Q: The target is a C1q domain-containing protein from Mytilus, possibly a single domain of it, with this sequence: MAKNSVALQNLPSKSVVVFNSAITNLGNGYNSYTGIFTAPSNGVYAFSWTIVGHQGKTFYTELTLNGNVVARNYVSAVNVQDHPSGSQNVVLEIKKNDKVLVRVLAGHKGQYMYADGWSSFSGYKL

The starting minibinder is: MKELNKKEAKEVYKELGLSVEFDKKELILTVTYRDKTVEVDLPEVGGQFAREIDGIHFGVKAFNDGTVKLAIQEEDNNVYLMRLN

Computed backbone of the complex, before any changes:
Amino acid sequence: MAKNSVALQNLPSKSVVVFNSAITNLGNGYNSYTGIFTAPSNGVYAFSWTIVGHQGKTFYTELTLNGNVVARNYVSAVNVQDHPSGSQNVVLEIKKNDKVLVRVLAGHKGQYMYADGWSSFSGYKL
Amino acid sequence: MKELNKKEAKEVYKELGLSVEFDKKELILTVTYRDKTVEVDLPEVGGQFAREIDGIHFGVKAFNDGTVKLAIQEEDNNVYLMRLN
Repeated sequence: MAKNSVALQNLPSKSVVVFNSAITNLGNGYNSYTGIFTAPSNGVYAFSWTIVGHQGKTFYTELTLNGNVVARNYVSAVNVQDHPSGSQNVVLEIKKNDKVLVRVLAGHKGQYMYADGWSSFSGYKL
Repeated sequence: MKELNKKEAKEVYKELGLSVEFDKKELILTVTYRDKTVEVDLPEVGGQFAREIDGIHFGVKAFNDGTVKLAIQEEDNNVYLMRLN
């Protein structure tokens, strides 16, 4: 997998989050440069993503299917003296070549997310 | 994924209508597509970033050995990989 910094910081609104750890079982459909999963076949897929935030910071995300928001994950440590985590799970029927990705929530900056095995994106075909 | 040489990469930029500039000193990648421009500041050690302009997705990785690579993914899922330095 790619060699990355300990954290993702100050990501612009709607920028794609590229996960550098714990990407599992999506076949070769996940592009580790662009952060896009392109479905290799029709089917029902389960996706999960976890964001670990930094105290005093926020990192809000949304999962999209072909640009359409499917689910959101709200992680905020404002006024918290700890590093909270949040996870979301979705099950989607999708078609070959459909694009699934996680991006920073529109209208928000992704302030701080821990990498290095803390935050993850995974999925598998059922 | 075949890594394109510099000539092949410039042909892709021309074909896609992209302007791609990488400042090796400041480690700034600038991508322009149509009337929109995105700048990405890269760390000296490690790091990866992904951005999108009007359906064109690009991702950049800075490796520990100092190499910097760019991937471009079109709406029709063609993917190109090239070294910026």

All the structures and binding effects here are computed estimates that would need checking by experiment.

Is K61N in the binder predicted to favour binding or disfavour it?

A: Disfavour it, strongly. From strand 5, K61 hydrogen-bonds to target S32, including its backbone, and lies against target S32 and Y33. With asparagine, no reliable binding arrangement emerges. The shorter, neutral side chain probably cannot reproduce lysine's reach. The starting design remains the parent sequence, the best so far and the base for the next mutant.

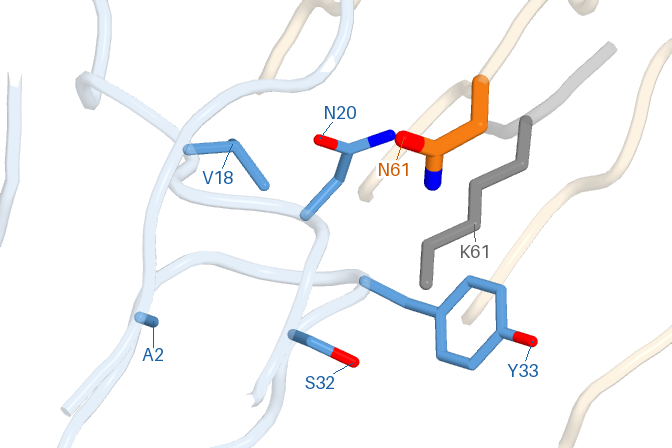
K61N beside target S32 and Y33, with the old side chain gray, the new one orange and target residues blue. These views use one predicted model apiece and draw its polar contacts as dashes; the text follows the consensus of the predictions, so the two can differ.

Q: True or false: with N77L, the binder is no longer expected to bind as well as the parent sequence.

A: True, predicted binding is weaker. N77, on strand 7, rests against target T38 and hydrogen-bonds to target K99. Leucine is similar in size, but its side chain cannot hydrogen-bond, and it makes no lasting contact. N77 stays.

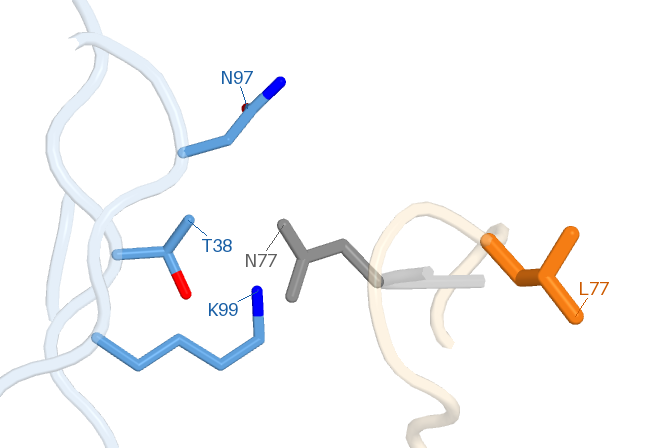
N77L with target T38, N97 and K99.

Q: Does V40A/R51N/D54E weaken the modelled interaction?

A: No, the modelled interaction tightens. On strand 4, position 51 trades arginine's contact with target P12 for asparagine's with target S15. Binder F49 now meets P12, binder A50 forms a backbone-to-backbone hydrogen bond with target V16, and binder F63 reaches target Y33. Positions 40, on strand 3, and 54, in a loop, have no persistent target contact before or after. Strand 4 may be settling more snugly, but no single mutation can take the credit. All three enter the parent sequence.

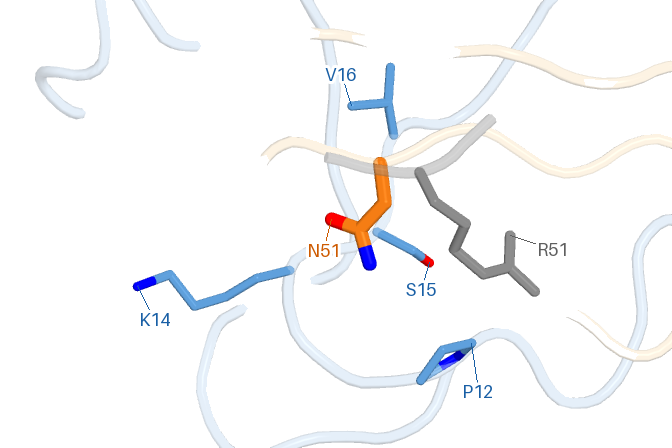
R51N with target P12, K14, S15 and V16.

Q: Would K61I leave the binder binding any differently from the parent sequence?

A: Yes, much more weakly by prediction, with no convincing docked structure. Isoleucine is short, branched and nonpolar, so it cannot replace K61's hydrogen bond to the backbone of target S32. Together with K61N, this suggests the site needs both length to lie along target Y33 and a donor at the tip. K61 is retained.

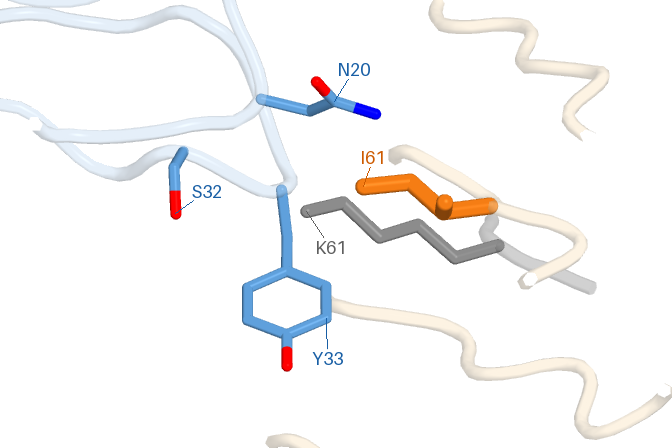
K61I with target N20, S32 and Y33.

Q: Do the predictions have N77D favouring binding or disfavouring it?

A: Disfavouring it. In the parent sequence, N77 touches target T38 and hydrogen-bonds to target K99 and the backbone of target N97. Aspartate exchanges all this for a salt bridge with K99. An amide can both donate and accept hydrogen bonds, whereas a carboxylate only accepts, which may be why the charge pair falls short. The mutant is set aside.

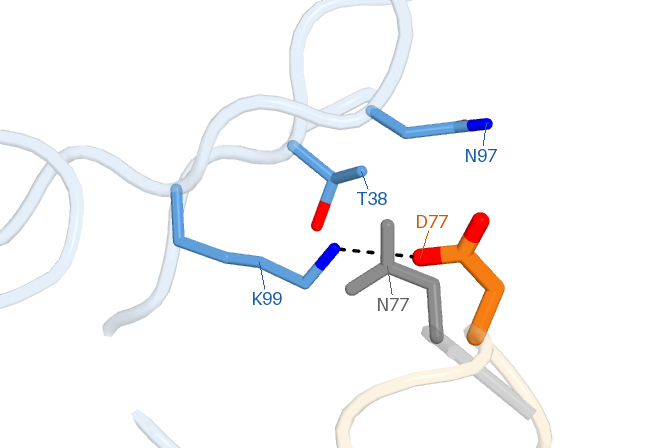
N77D with target T38, N97 and K99.

Q: True or false: with G59A/K61Q/L81I, the binder's computed binding falls below that of the parent sequence.

A: True, and far below. Q61 hydrogen-bonds to target N20 and the backbone of target Y33, replacing lysine's bond to S32 and packing against Y33. Nearby on strand 5, A59 only grazes the target, as glycine did, and I81 on strand 7 keeps leucine's contact with target Y33.

Elsewhere, binder A50 and N77 gain hydrogen bonds, but binder A50, N51 and F63 lose their packing with target T34, S15 and Y33 respectively. Losing K61 is a plausible cause, though it is not isolated here. None of these mutations is kept.

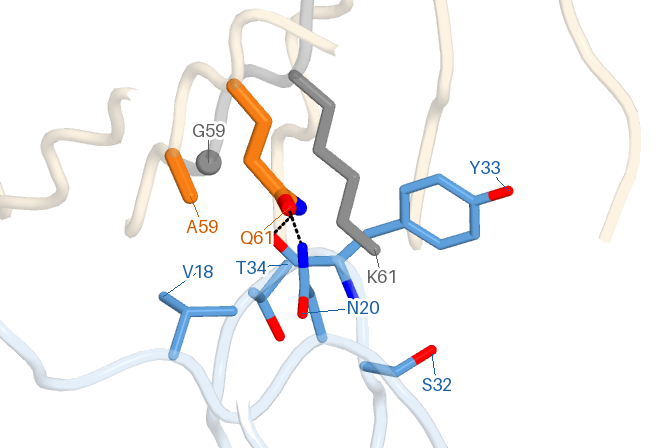
K61Q and G59A with target V18, N20, S32, Y33 and T34.

Q: Is N51F expected to weaken the interaction?

A: Yes, the predicted interaction weakens. N51 sits against target S15, while phenylalanine finds no stable partner. A bulky nonpolar ring seems poorly matched to this small polar residue, so asparagine remains.

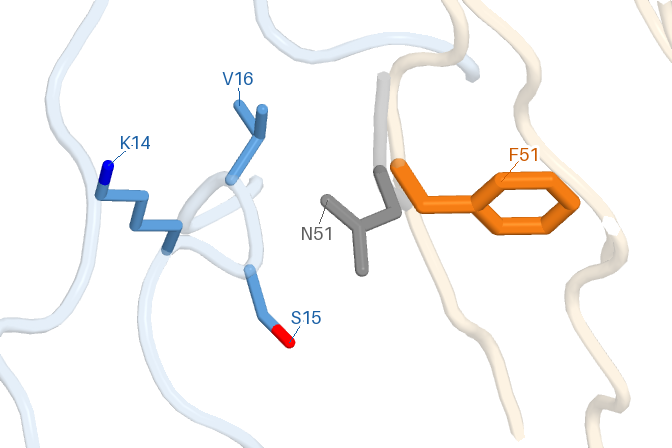
N51F with target K14, S15 and V16.

Q: Would V60W change how the binder is predicted to bind?

A: Yes, it is predicted to bind far more weakly, and its placement becomes uncertain. V60, on strand 5, only brushes target Y33, so lost contact explains little. Neighbouring side chains on a strand point opposite ways, so tryptophan may crowd the binder's own interior and disturb the sheet carrying K61. It is dropped.

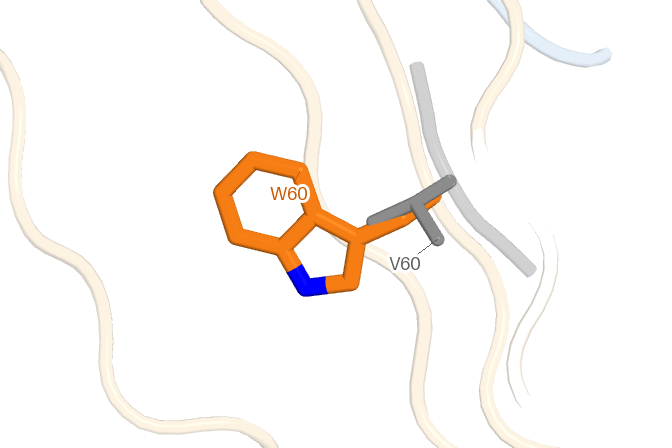
V60W, with no target residue close enough to be drawn.

Q: Should we expect M1Y/V60T/V79I to favour binding or disfavour it?

A: Disfavour it, by a wide predicted margin. The binder's N-terminal M1 leans on target Y33, and tyrosine loses that contact. T60 and, on strand 7, I79 skim target Y33 and N31 respectively, as the valines did.

Binder E44, V45 and Q48 gain contacts with target N10, L11 and N20. However, binder K61 loses its bond to target S32, and binder K69 and Q73 no longer pack against target Y33 and I36. The binder may have shifted away from that patch, but the responsible mutation is unclear. The parent sequence stands.

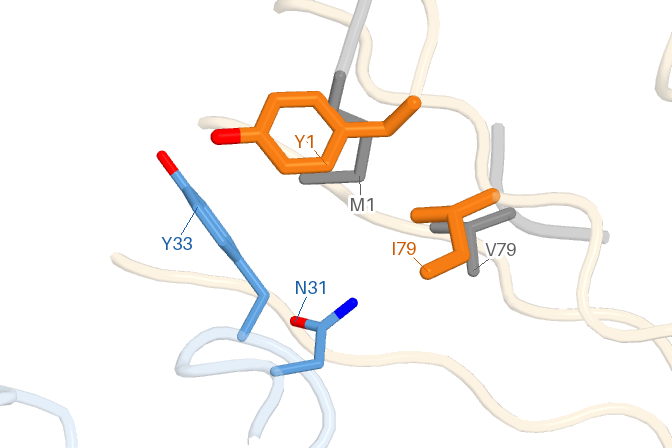
M1Y and V79I with target N31 and Y33.

Q: True or false: with H57F, the binder no longer matches the parent sequence in predicted binding.

A: False; it is now predicted to bind better. On strand 5, H57 touches target I36, whereas phenylalanine also reaches target K99 and L101. The larger, nonpolar ring probably suits the isoleucine, the leucine and lysine's hydrocarbon stem, outweighing a lost hydrogen bond from the binder's E75 backbone to K99. H57F joins the parent sequence.

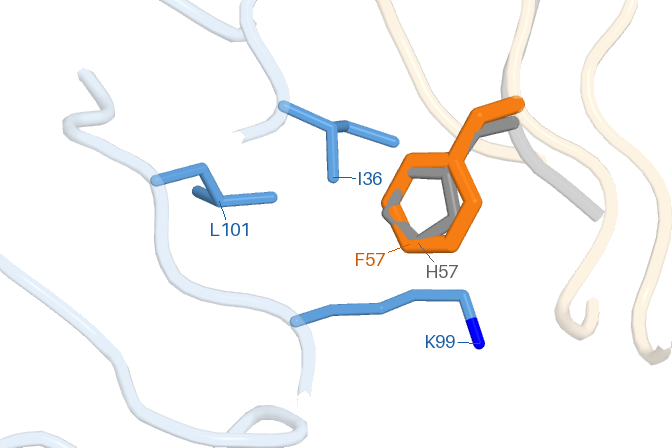
H57F with target I36, K99 and L101.

Q: Does G47L weaken the computed interaction?

A: No, the computed interaction strengthens. G47, in the loop before strand 4, has no regular contact, while leucine rests against target K3. Binder V45 also gains a backbone-to-backbone hydrogen bond with target Q9, and binder V45 and F49 pack against target L11. Besides adding nonpolar surface, replacing flexible glycine may steady this loop along the target's N-terminal stretch. G47L is carried forward.

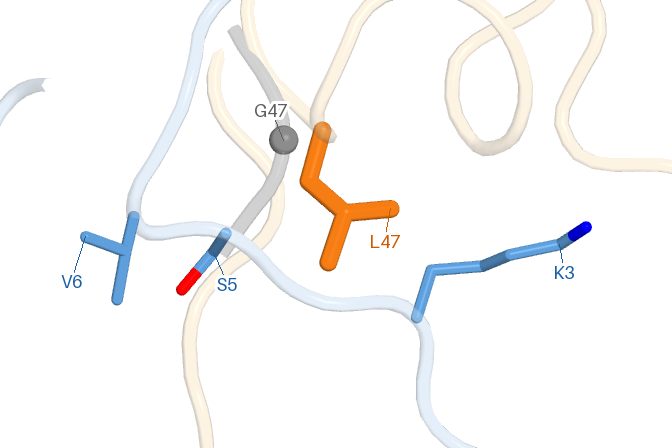
G47L with target K3, S5 and V6.

Q: Would the binder be expected to bind any differently with Q73L?

A: Yes, far more weakly in the predictions. Q73, on strand 6, hydrogen-bonds to target T34 and T38 and lies against target I36. Leucine keeps I36 and adds target K99, but cannot bond to the threonine hydroxyls. Binder V45 also loses its bond to target Q9, and binder F49 and K69 leave target L11 and Y33. The amide may help align the whole interface, and Q73 stays.

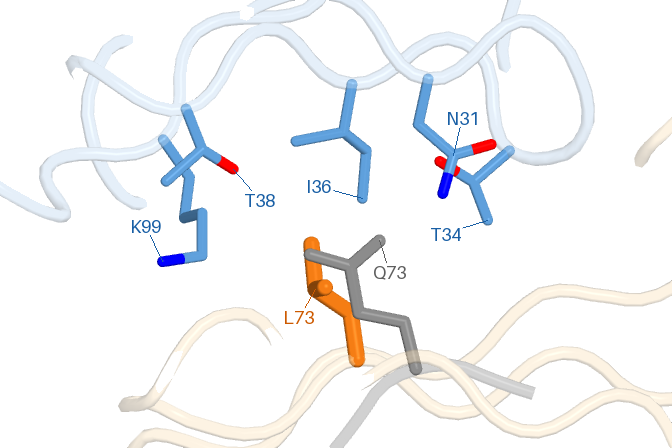
Q73L with target N31, T34, I36, T38 and K99.

Q: In the models, does A71N favour binding or disfavour it?

A: It disfavours modelled binding heavily. A71, on strand 6, sits against target Y33. Asparagine preserves that contact and hydrogen-bonds to target N31. Binder Q48, K61 and Q73 gain contacts too, while binder F49 loses target L11. These changes do not readily explain so large a drop; perhaps a bigger polar group is costly beside the tyrosine ring. Alanine is retained.

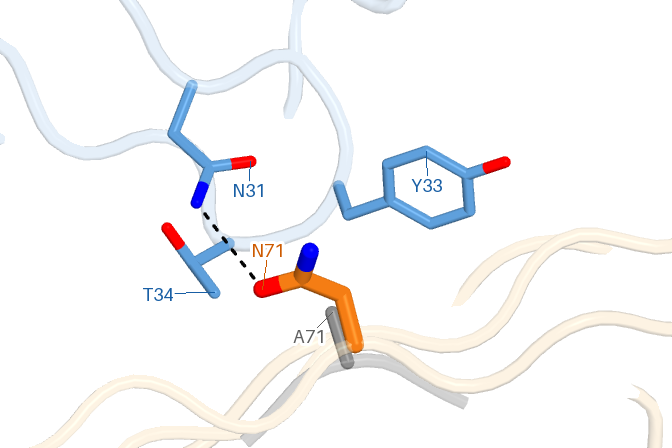
A71N with target N31, Y33 and T34.

Q: True or false: with A50T, predicted binding is no longer as good as for the parent sequence.

A: True, it is predicted to be much weaker. A50, on strand 4, pairs its backbone with target V16 and nestles against target V16 and T34. Threonine keeps these contacts and adds hydrogen bonds to the backbone of target Y33 and T34, while binder F57 gains V16. Yet binder F49 loses target L11, and binder K61 loses its bond to target S32. The extra bulk may nudge the partners out of alignment. A50 stays.

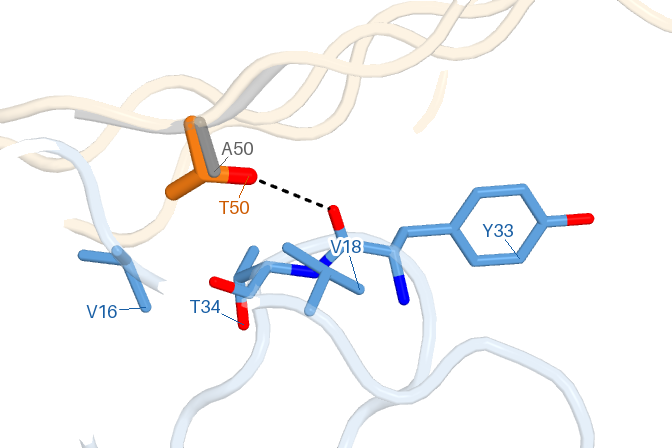
A50T with target V16, V18, Y33 and T34.

Q: Is K69L predicted to weaken the interaction?

A: No, the predicted interaction is essentially unaffected. Lysine and leucine at this strand 6 position both lie against target Y33, suggesting that hydrocarbon contact matters more here than charge. Binder Q48 loses its bond to the backbone of target V18, with no evident net cost. With nothing gained, the parent sequence keeps K69.

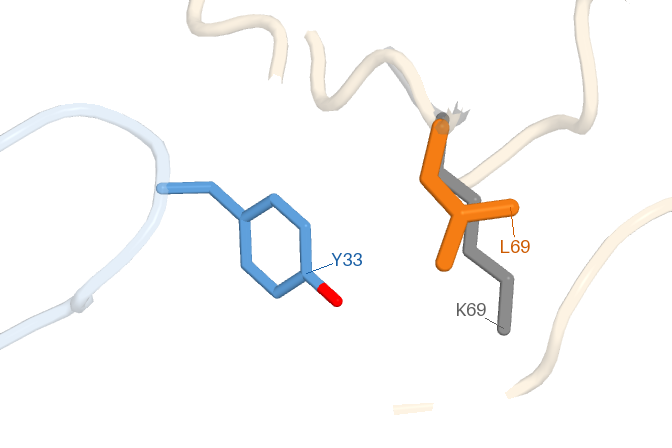
K69L with target Y33.

Q: Would A50M/F57Q/K69Y make any difference to modelled binding?

A: Yes, modelled binding is far weaker, with no dependable structure for the complex. Methionine adds bulk where A50 meets target V16 and T34, glutamine removes F57's ring from target I36, K99 and L101, and tyrosine replaces K69 beside target Y33. Crowding and lost nonpolar packing could both contribute, but their effects cannot be separated. The mutant is discarded.

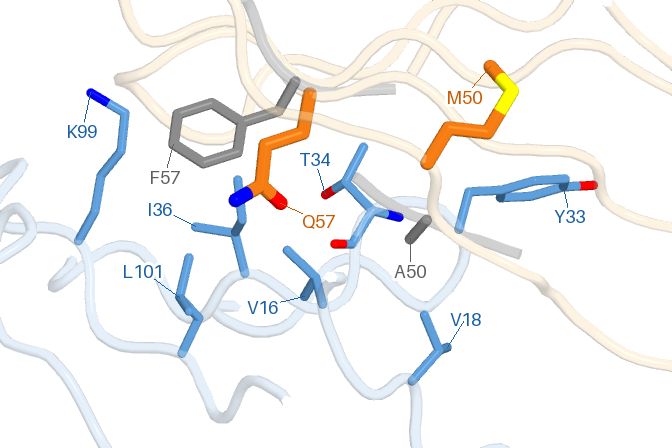
F57Q and A50M, superimposed on the parent sequence's pose, with target V16, V18, T34, I36, K99 and L101.

Q: Is Q48K computed to favour binding or disfavour it?

A: Disfavour it, sharply. Q48, on strand 4, packs against target L8 and V18 and hydrogen-bonds to target N20 and the V18 backbone. With lysine, the prediction settles on no trustworthy arrangement. A longer, charged side chain that only donates hydrogen bonds probably fits this partly nonpolar site less well than an amide. Q48 remains.

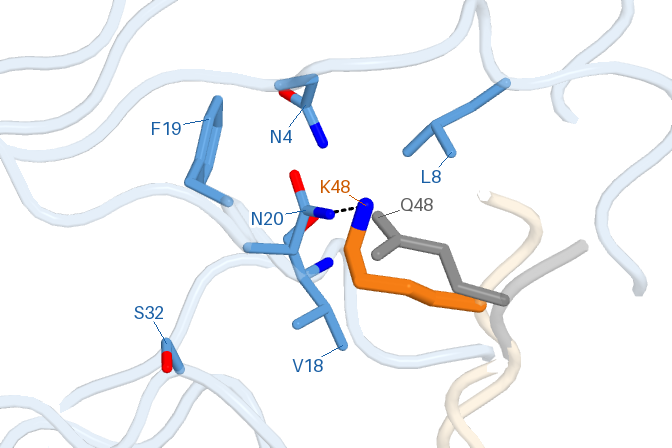
Q48K with target L8, V18, N20 and S32.

Q: True or false: with A50L, the binder is no longer expected to hold the target as well as the parent sequence does.

A: True, predicted binding is far poorer, and no clear binding mode remains. Leucine probably cannot fit against target V16 and T34 while the binder's backbone stays paired with V16. Since both polar threonine and nonpolar leucine fare badly, size looks like the constraint. Alanine is kept.

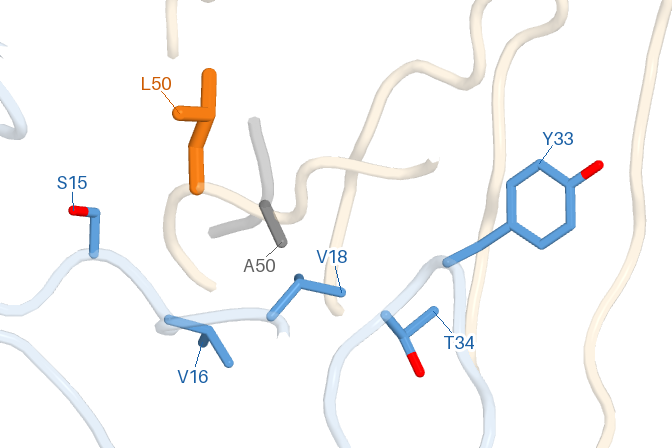
A50L, superimposed on the parent sequence's pose, with target V16, V18, Y33 and T34.

Q: Does Y33R, at the binder's own tyrosine, weaken the predicted interaction?

A: No, the predicted interaction tightens. Neither tyrosine nor arginine at this strand 2 position makes sustained contact with the target, so contacts do not explain the gain. An indirect effect on the binder's fold or charge is possible. Y33R is adopted.

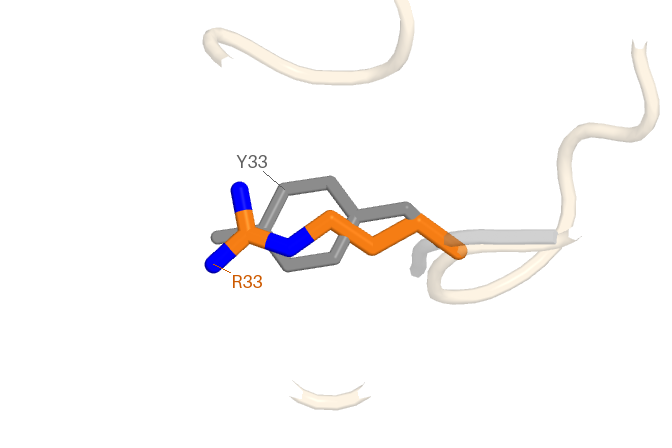
Binder Y33R, with no target residue near enough to be drawn.

Q: Which design is best overall?

A: The one carrying Y33R/V40A/G47L/R51N/D54E/H57F. It is predicted to bind far better than the starting design, with a confidently modelled interface.

Its sequence is: MKELNKKEAKEVYKELGLSVEFDKKELILTVTRRDKTVEADLPEVGLQFANEIEGIFFGVKAFNDGTVKLAIQEEDNNVYLMRLN

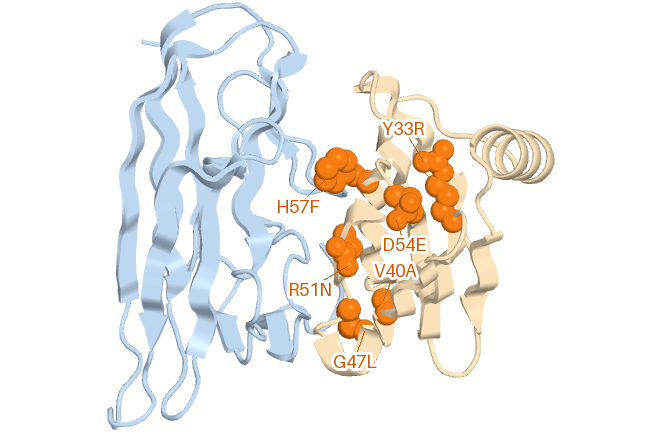
The final complex, with the target pale blue, the binder pale orange and side chains that differ from the start as orange spheres.

Q: What does this target want from a binder?

A: The predictions favour close backbone pairing, from binder V45 to target Q9 and binder A50 to target V16, with a very small side chain at position 50. They also favour a cluster around target Y33: a long lysine at binder position 61 that reaches the backbone of target S32, a small alanine at 71, and hydrocarbon contact from 69, where lysine or leucine serves. Binder M1, F63 and L81 also touch that ring.

Amides are preferred at binder position 48, by target V18; at 73, by target T34 and T38; and at 77, by target N97 and K99. At 51, asparagine does better than phenylalanine beside target S15. Nonpolar additions are favoured at binder position 57, where phenylalanine covers target I36 and L101, and at 47, where leucine meets target K3.

The predictions argue against enlarging binder positions 50, 60 or 71, replacing K61, or trading the amides at 48, 73 and 77 for the charged or nonpolar residues tried. An added hydrogen bond or salt bridge does not guarantee better predicted binding, especially when existing contacts are lost along the way.